The target is the FMN-binding protein MioC from Gammaproteobacteria.

Target sequence: MYTFEIIVGTTLGSAEYVADHLAEKLIDQGFKVNIHLDPNLASLPIDHNHPWIICTATHGAGDYPDNIAPLALQLQQTTPNLSRVKYAVIALGSKSYDQFCNAGHMIDRQLAKLNANKVSKTLEICTLETPIPEDAIDDWYPEWANNWL

Starting binder sequence: MKKEIFREFKKHHREFMKEIRKEIKEAKKEDKEEYKELVEYQFEISKFNEEIYELIKEASEEKQEKIFKVFRKERINTAKSAKEVVKELKKFLQ

The predicted pose of the binder on its target:
């Protein structure tokens, strides 16, 4: 039985609400969930039973939010082998910026370089088009859960 | 202290946006004009608060406290309408 590690990248909160909503759905299906609001590599399990779900906004013109930037730096500097990690990415952004969902794409590329196993297509959420971004989880979750869980 | 100011700023922002999101969800079902106004307001507040966050991040520790005290005074305890809050915050930062 999976314990999900939801790794949140947010400056001002939107990705946290999406993560909370996803956690509720996973818990209702009988899974355990840990939410990481100040993620640190040392605290993240690296094994098959603890899939990582990255739920991150994009800050400014395409940067990592401050709370996930340290994890991204740790991954870059220590280059762990993540071949035992399955992951999915939920990327938040706004199409009014040039670098739509760039933080989610950057961490996706970083995890792939470290041999992590991507289990589903990245979910991109535009907060301009979906002002309550957790609504996108309601539409996405049934098919995602059937395919992966 | 510096981290505490950021945590407090983020906490106030999240709590405020949670209330606006409740209003957006209800307006979507009942009042399309109010829904549009609240969505614009959510966007404006998010943009404004990101700008304030960056000002705090770039400021000295002493200025960080000063900026946050002003932000807190203007924002939290006197406004009940999304439009009123935006109006007051925009006046303060001009």
């Amino acid at each position: 039985m999976y314990t999900f590690e939801i790794i949140v990248g947010t400056t001002l909160g939107s990705a946290e609400y999406v993560a909370d909503h996803l956690a509720e759905k996973l818990i209702d299906q009988g899974f355990k969930v840990n939410i990481h609001l100040d993620p640190n590599l040392a605290s993240l399990p690296i094994d098959h039973n603890h899939p990582w779900i990255i739920c991150t906004a994009t800050h400014g013109a395409g940067d990592y939010p401050d709370n996930i930037a340290p994890l991204a730096l740790q991954l870059q500097q220590t280059t762990p082998n993540l071949s035992r990690v399955k992951y999915a990415v939920i990327a938040l952004g706004s199409k009014s910026y040039d670098q739509f969902c760039n933080a989610g794409h950057m961490i996706d590329r970083q995890l792939a370089k470290l041999n992590a196993n991507k289990v589903s297509k990245t979910l991109e959420i535009c907060t301009l088009e979906t002002p309550i971004p957790e609504d996108a989880i309601d539409d996405w979750y049934p098919e995602w859960a059937n395919n992966w869980l | 202290m510096k981290k505490e100011i950021f945590r407090e700023f983020k906490k106030h922002h999240r709590e405020f946006m949670k209330e606006i999101r409740k209003e957006i969800k209800e307006a979507k079902k009942e009042d399309k004009e109010e829904y549009k106004e609240l969505v614009e307001y959510q966007f404006e507040i998010s943009k404004f608060n990101e700008e304030i966050y960056e000002l705090i991040k770039e400021a000295s520790e002493e200025k960080q406290e000063k900026i946050f005290k002003v932000f807190r005074k203007e924002r939290i305890n006197t406004a009940k309408s999304a439009k009123e809050v935006v109006k007051e915050l925009k006046k303060f930062l001009q």

All structures and outcomes described here are predictions from a model, and none has been checked by experiment.

## Variant 1: R21L+E50W

In the starting binder, our first baseline, Arg21 on helix 1 lies against target Tyr17 and forms a salt bridge with target Glu134, while Glu50 on helix 2 touches target Leu12. The variant scores below the baseline and is dropped. No reliable bound arrangement emerges, so there are no new contacts to examine. The lost charge or the bulky tryptophan could be responsible.

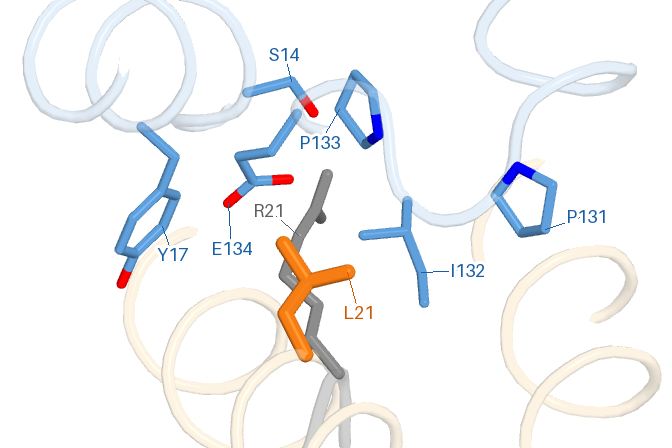
R21L near target Tyr17, Ile132 and Glu134, with the old side chain in gray, the new one in orange and target residues in blue. In every panel, a dashed line is a polar contact in that particular model; the description keeps to bonds found in a majority of the models.

## Variant 2: K18E+N49S

Binder Lys18 on helix 1 has no consistent partner, and Asn49 on helix 2 only grazes target Leu12. This pair is expected to enhance affinity greatly and becomes the baseline.

Glu18 now rests against target Tyr17 and hydrogen-bonds to it, while Ser49 remains marginal. Elsewhere, binder Glu54 settles against target His59, and binder His13 loses its hydrogen bond to the target Leu12 backbone. Trading a positive side chain for an acceptor beside the tyrosine plausibly helps, but the two replacements cannot be credited separately.

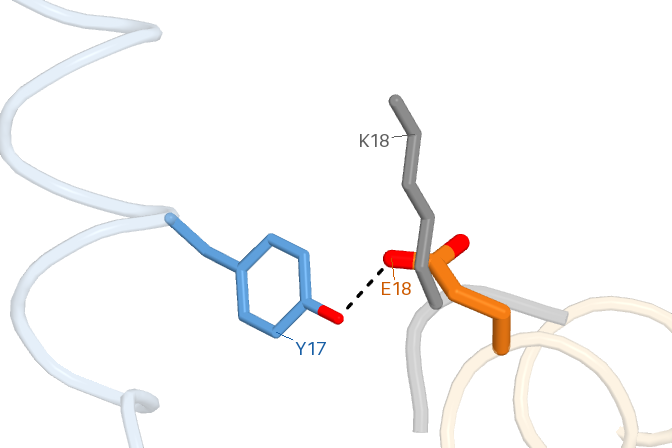
K18E beside target Tyr17.

## Variant 3: E54D

Binder Glu54 on helix 2 both touches and hydrogen-bonds to target His59. Shortening it to aspartate proves superior by the score, and the replacement is kept. Asp54 retains the hydrogen bond but gives up the packing. The shorter, less flexible side chain may make the same bond at a smaller cost in lost freedom.

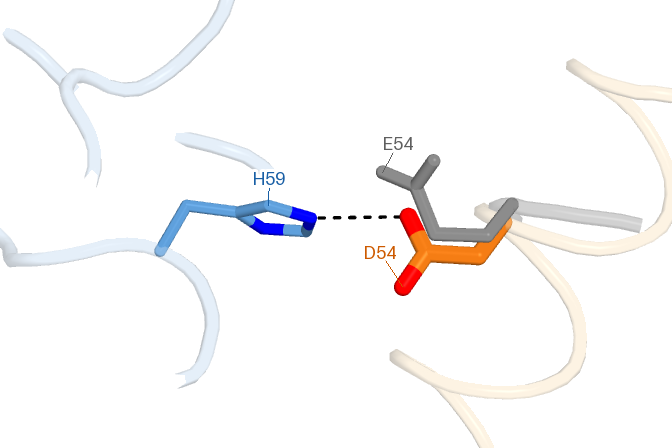
E54D beside target His59.

## Variant 4: E18K+F43P

Binder Glu18, hydrogen-bonded to target Tyr17, returns to lysine, and Phe43 on helix 2, which leans on target Leu128, becomes proline. The variant scores below the baseline. Lys18 has no lasting contact, although Pro43 still meets the leucine. Both replacements are suspect: one abandons the tyrosine, and the other puts a residue with no backbone NH into a helix.

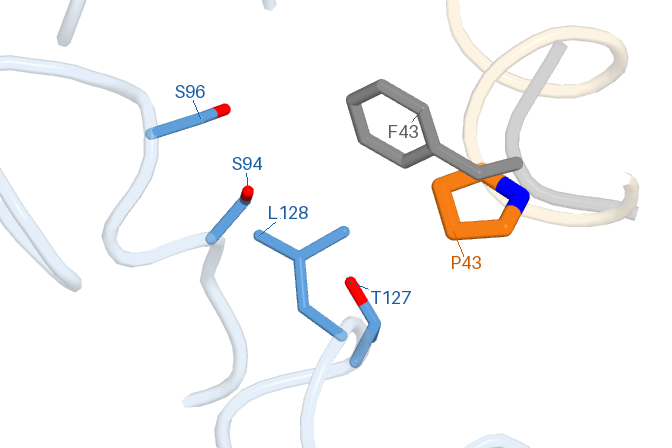
F43P near target Ser94, Ser96, Thr127 and Leu128.

## Variant 5: E18M+E50I

Two binder glutamates become hydrophobic: Glu18, the partner of target Tyr17, and Glu50, which in this baseline rests on target His59. The score is essentially unchanged, so the baseline stands.

Met18 only brushes the tyrosine, but Ile50 contacts target Thr11, Leu12 and His59, and binder Lys25 gains a salt bridge to target Glu134. Either these gains offset the lost hydrogen bond, or that bond matters less than variant 2 suggests.

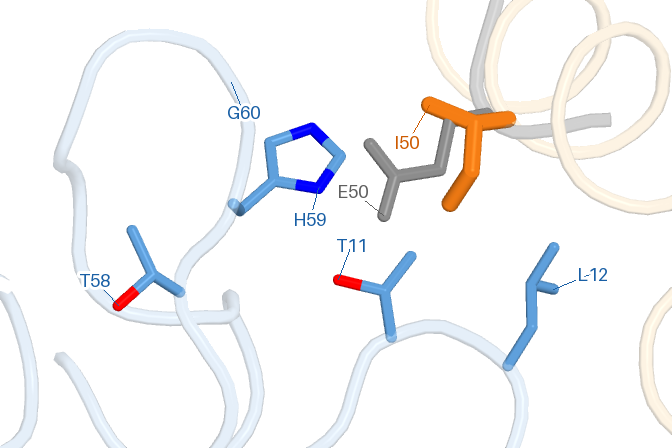
E50I among target Thr11, Leu12 and His59.

## Variant 6: K25R+V39G+F43P

Binder Lys25 on helix 1 touches target Ile132, while Val39 and Phe43 on helix 2 touch target Pro131 and Leu128, respectively. Together the replacements are expected to reduce affinity and are discarded. Arg25 forms salt bridges with target Glu134 and Asp135, Gly39 scarcely reaches its partner, and Pro43 keeps the leucine contact. Glycine and proline both tend to destabilize helices, which may outweigh the new charge pairs.

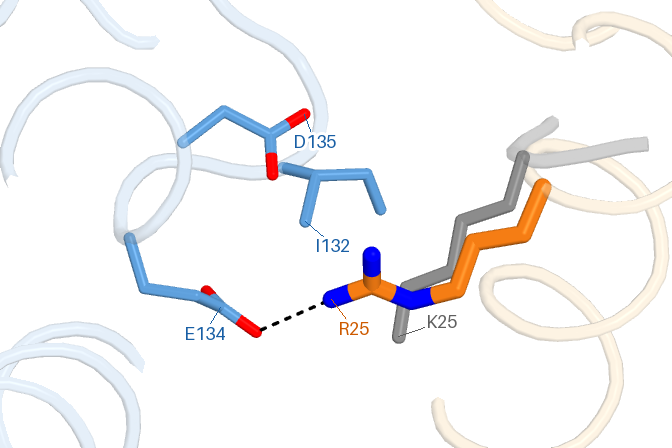
K25R near target Ile132, Glu134 and Asp135.

## Variant 7: R14F+K28H+K57N

Binder Arg14 and Lys28 on helix 1 and Lys57 on helix 2 form salt bridges with target Glu16, Asp135 and Asp66, respectively. Arg14 also touches target Tyr17. The variant is inferior by the score. Phe14 keeps only the tyrosine contact, His28 disengages, and Asn57 hardly reaches its aspartate. Removing positive charge opposite an acidic surface is the likely cost, though each position's share is unknown.

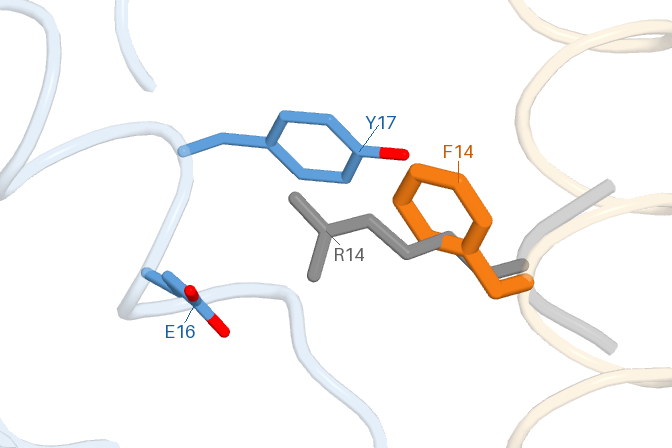
R14F beside target Glu16 and Tyr17.

## Variant 8: H13L+Y53I

Binder His13 on helix 1 contacts target Leu12. Tyr53 on helix 2 lies against target Thr11 and His59 and hydrogen-bonds to target Asp66. The variant scores level with the baseline and is not kept.

Leu13 preserves its contact, whereas Ile53 merely skims target Thr11 and Leu12. Binder Phe9 leaves target Leu12, but binder Arg14 and Ser49 close in on it, and binder Asp54 adds packing with target His59. This redistribution may compensate for the missing tyrosine.

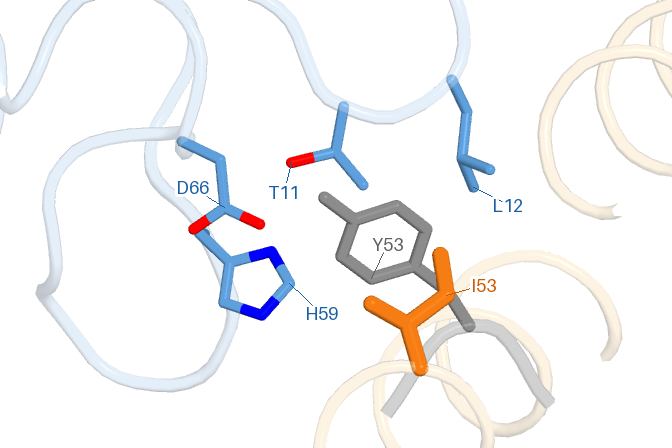
Y53I near target Thr11, Leu12, His59 and Asp66.

## Variant 9: S46Q

Binder Ser46 on helix 2 has no persistent target contact. Glutamine leaves predicted affinity about where it is, and the baseline stays. The longer side chain just reaches target Leu12, probably too lightly to matter.

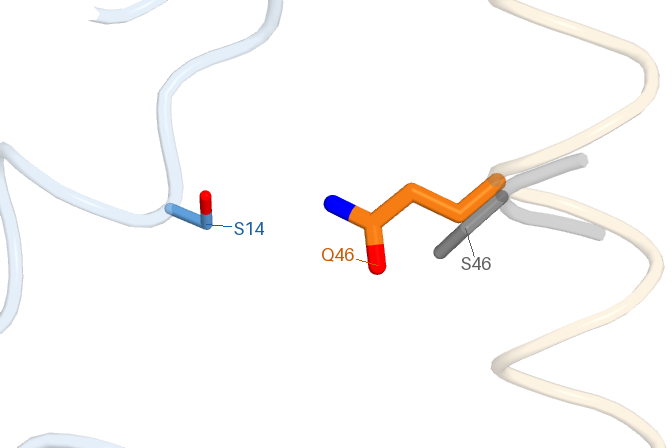
S46Q near target Ser14.

## Variant 10: F9Y+S49A

Binder Phe9 on helix 1 sits against target Leu12, which Ser49 grazes from helix 2. The score hardly moves, and neither replacement is retained. Tyr9 and Ala49 reproduce the old contacts, suggesting that neither the added hydroxyl nor the removed one has an important partner.

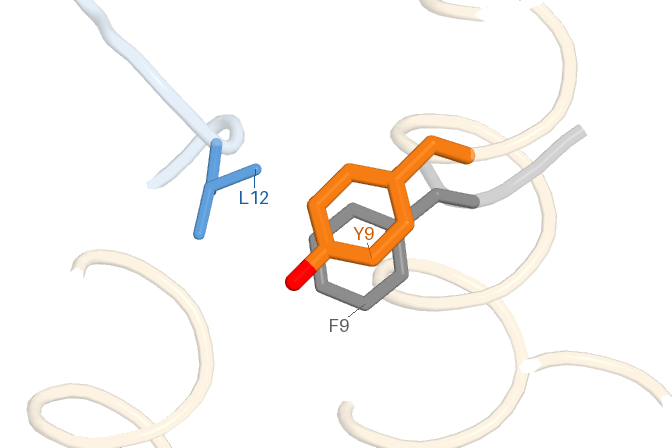
F9Y beside target Leu12.

## Variant 11: E50D+Y53D

Binder Glu50 and Tyr53 both touch target His59, and the tyrosine also contacts target Thr11 and hydrogen-bonds to target Asp66. With aspartate at both positions, the variant scores below the baseline.

Asp50 gains hydrogen bonds to target His59 and the Gly60 backbone. Asp53 still touches the histidine but puts a negative charge near target Asp66. Packing also shifts: binder Phe9 and Glu18 lose some, while binder Arg14, Met17 and Phe43 gain some. Since isoleucine at position 53 is tolerated in variant 8, repulsion is a likelier explanation than loss of the ring alone.

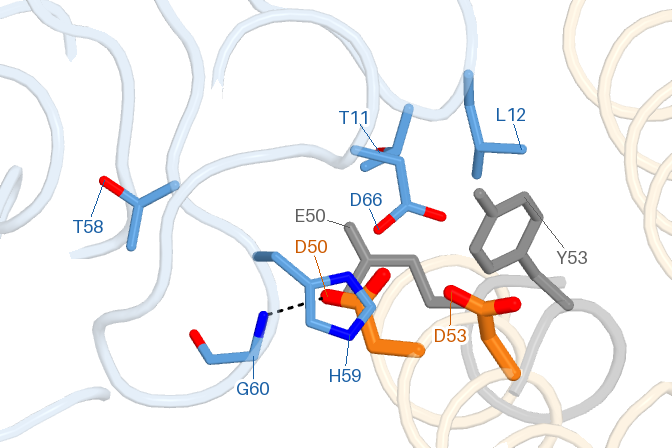
E50D+Y53D near target His59, Gly60 and Asp66.

## Variant 12: E30K

Binder Glu30 on helix 1 makes no regular contact with the target. Reversing its charge has no clear effect on the score, and the baseline is unchanged. Lys30 finds no partner either, so positive charge seems to offer little away from the target's acidic residues.

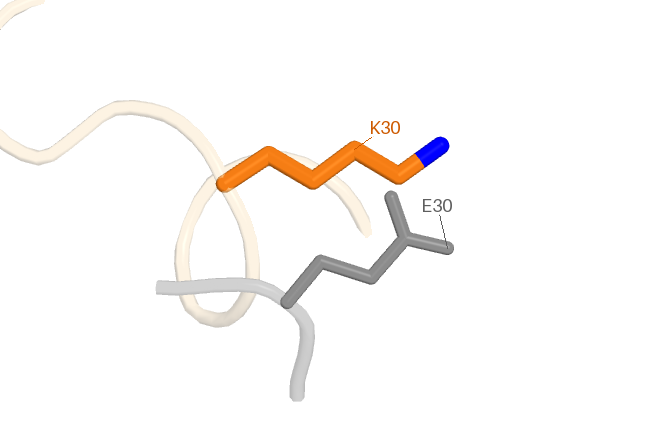
E30K, with no target residue close enough to be drawn.

## Variant 13: F43E

Binder Phe43, resting on target Leu128, becomes glutamate. The result is about even with the baseline and is not carried forward. Glu43 keeps that contact and hydrogen-bonds to target Ser94, Ser96 and Thr127. Binder Lys47 also engages target Ser96 and Tyr97, and binder Val39 reaches target Leu128. The cost of stripping water from a carboxylate may cancel these gains.

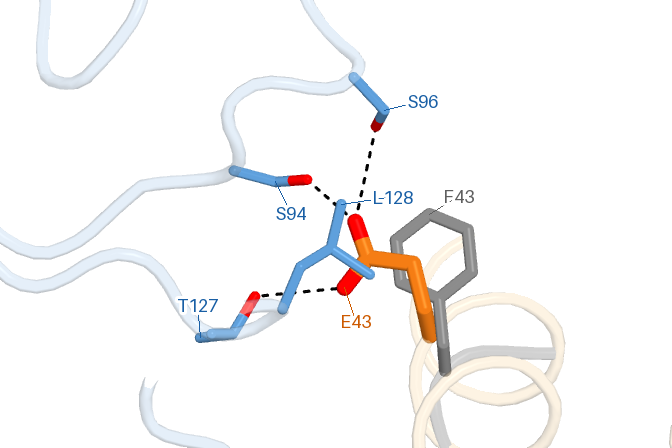
F43E among target Ser94, Ser96, Thr127 and Leu128.

## Variant 14: E18D+R21L+K25R

On binder helix 1, Glu18 and Arg21 contact target Tyr17, Arg21 and Lys25 touch target Ile132, and Arg21 pairs with target Glu134. Expected affinity stays much the same, so the baseline holds.

Asp18 still hydrogen-bonds to the tyrosine, Leu21 lies against target Tyr17 and Pro133, and Arg25 takes over the salt bridge. Binder Arg14 adds polar contacts with target Tyr17 and Asp20, while binder Gln42 loses its hydrogen bond to the target Pro131 backbone. Leu21 is thus tolerable here, unlike its combination in variant 1, perhaps because the target glutamate keeps a partner or because the tryptophan is absent.

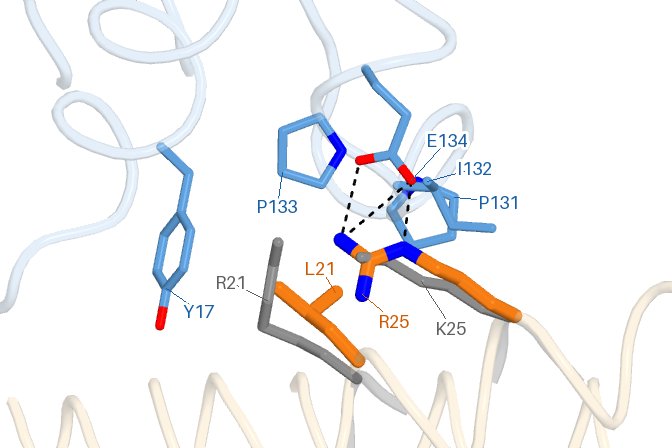
R21L+K25R near target Tyr17, Ile132, Pro133 and Glu134.

## Variant 15: K25R+F43Y+S60P

Binder Lys25 touches target Ile132, Phe43 touches target Leu128, and Ser60 sits in a binder loop without a target partner. The variant scores above the baseline and replaces it.

Arg25 and Tyr43 keep the old packing while adding, respectively, salt bridges to target Glu134 and Asp135 and a hydrogen bond to target Ser96. Pro60 makes no contact but might stiffen the loop. Binder Lys3 now pairs with target Asp38, and binder Phe6 meets target Thr11 and Asn67, although binder Glu18 loses its packing with target Tyr17. Adding polar bonds to existing packing plausibly helps, but no single replacement is isolated.

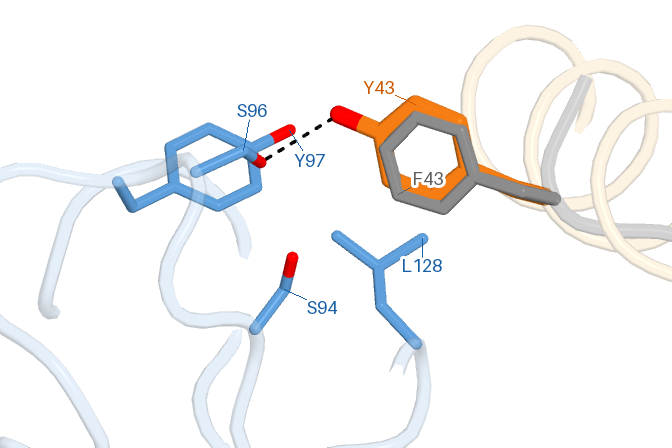
F43Y near target Ser94, Ser96, Tyr97 and Leu128.

## Variant 16: L89V

Binder Leu89 lies on helix 4, out of contact with the target. Valine here is expected to reduce affinity and is rejected. Val89 makes no contact either, yet the interactions of binder Lys3 and Phe6 disappear, while binder Glu18 regains its packing with target Tyr17. A smaller, beta-branched residue may disturb the binder's fold enough to shift the start of helix 1.

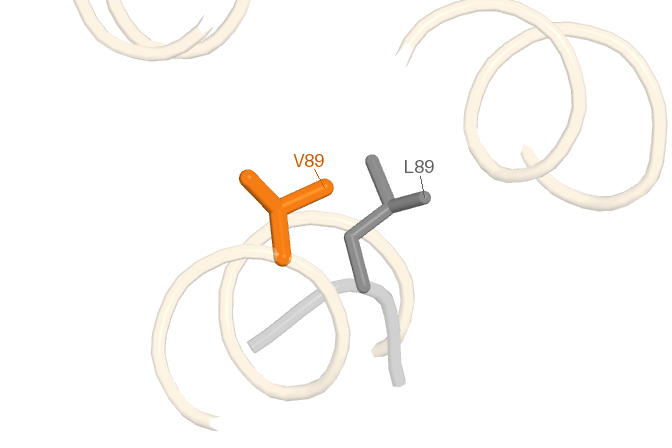
L89V, with the old binder laid onto the new pose and no target residue near enough to be drawn.

## Variant 17: V39G+K47E

On binder helix 2, Val39 contacts target Pro131 and Lys47 lightly brushes target Tyr97. The variant roughly ties with the baseline, which remains in place. Gly39 largely lets go, but Glu47 hydrogen-bonds to the tyrosine, binder Tyr43 engages target Ser94, and binder Lys28 pairs with target Asp135. These gains may balance the cost of glycine.

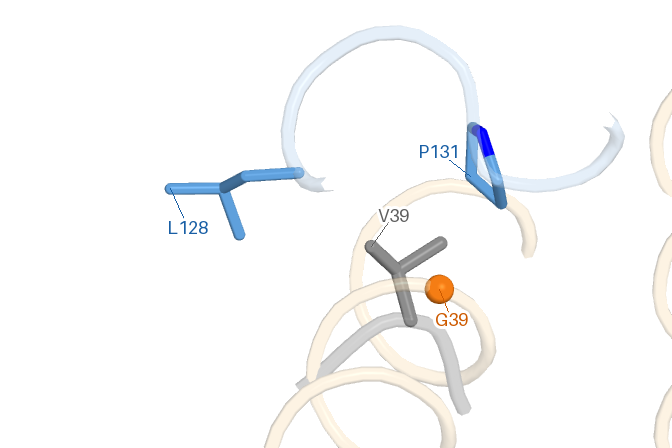
V39G near target Leu128 and Pro131.

## Variant 18: E40M+L89V

Neither binder Glu40 on helix 2 nor Leu89 on helix 4 has a stable target contact. By the score, the pair is inferior to the baseline. Met40 only grazes target Leu128, Val89 stays off the interface, and binder Lys3 and Phe6 again lose their partners. The resemblance to variant 16 points to L89V as the likely cause.

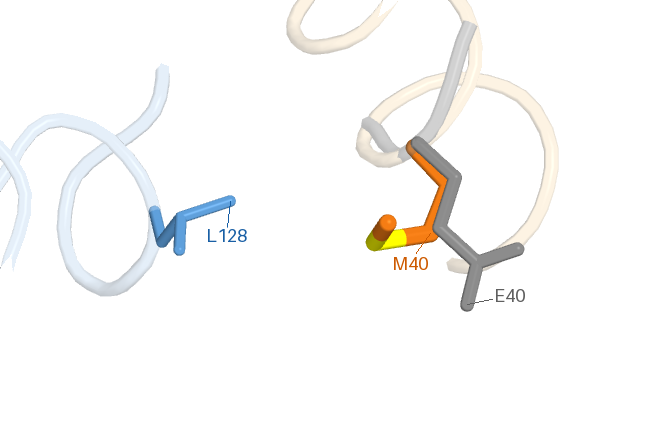
E40M near target Leu128.

## The resulting design

Variant 15 is the best design overall. It carries K18E+K25R+F43Y+N49S+E54D+S60P, scores far above the starting binder and has a confidently predicted interface.

Final binder sequence: MKKEIFREFKKHHREFMEEIRKEIREAKKEDKEEYKELVEYQYEISKFSEEIYDLIKEAPEEKQEKIFKVFRKERINTAKSAKEVVKELKKFLQ

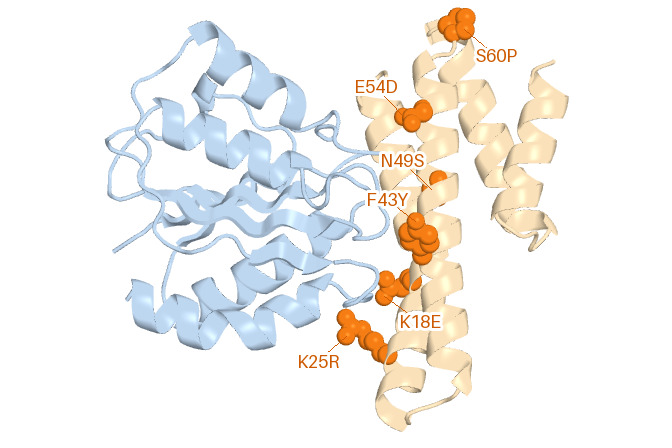
The whole final complex, with the target in pale blue, the binder in pale orange and side chains that differ from the start as orange spheres.

## What MioC wants from a binder

The predictions favor positive side chains directly opposite the target's acids: binder Lys3 at target Asp38, Lys10 and Arg14 at target Glu16, Arg21 and Arg25 at the target's Glu134–Asp135 patch, and Lys57 at target Asp66. They also favor covering nonpolar groups on the target's loops. Binder Phe9 and His13 help enclose target Leu12, while binder Ile24 and Val39 cover the target's Pro131–Ile132 stretch.

The preferred designs have a short acid at binder position 54 for target His59, the only gain traced to a single replacement. With less certain individual credit, they have glutamate rather than lysine at position 18, near target Tyr17, and a tyrosine at position 43 that both covers target Leu128 and hydrogen-bonds to target Ser96.

The predictions argue against removing several salt bridges at once, placing an acid at position 53 beside target Asp66, putting proline within helix 2, or shrinking binder Leu89 to valine. Extra contacts alone often bring no predicted gain, and the fold that holds them in place appears to matter as well.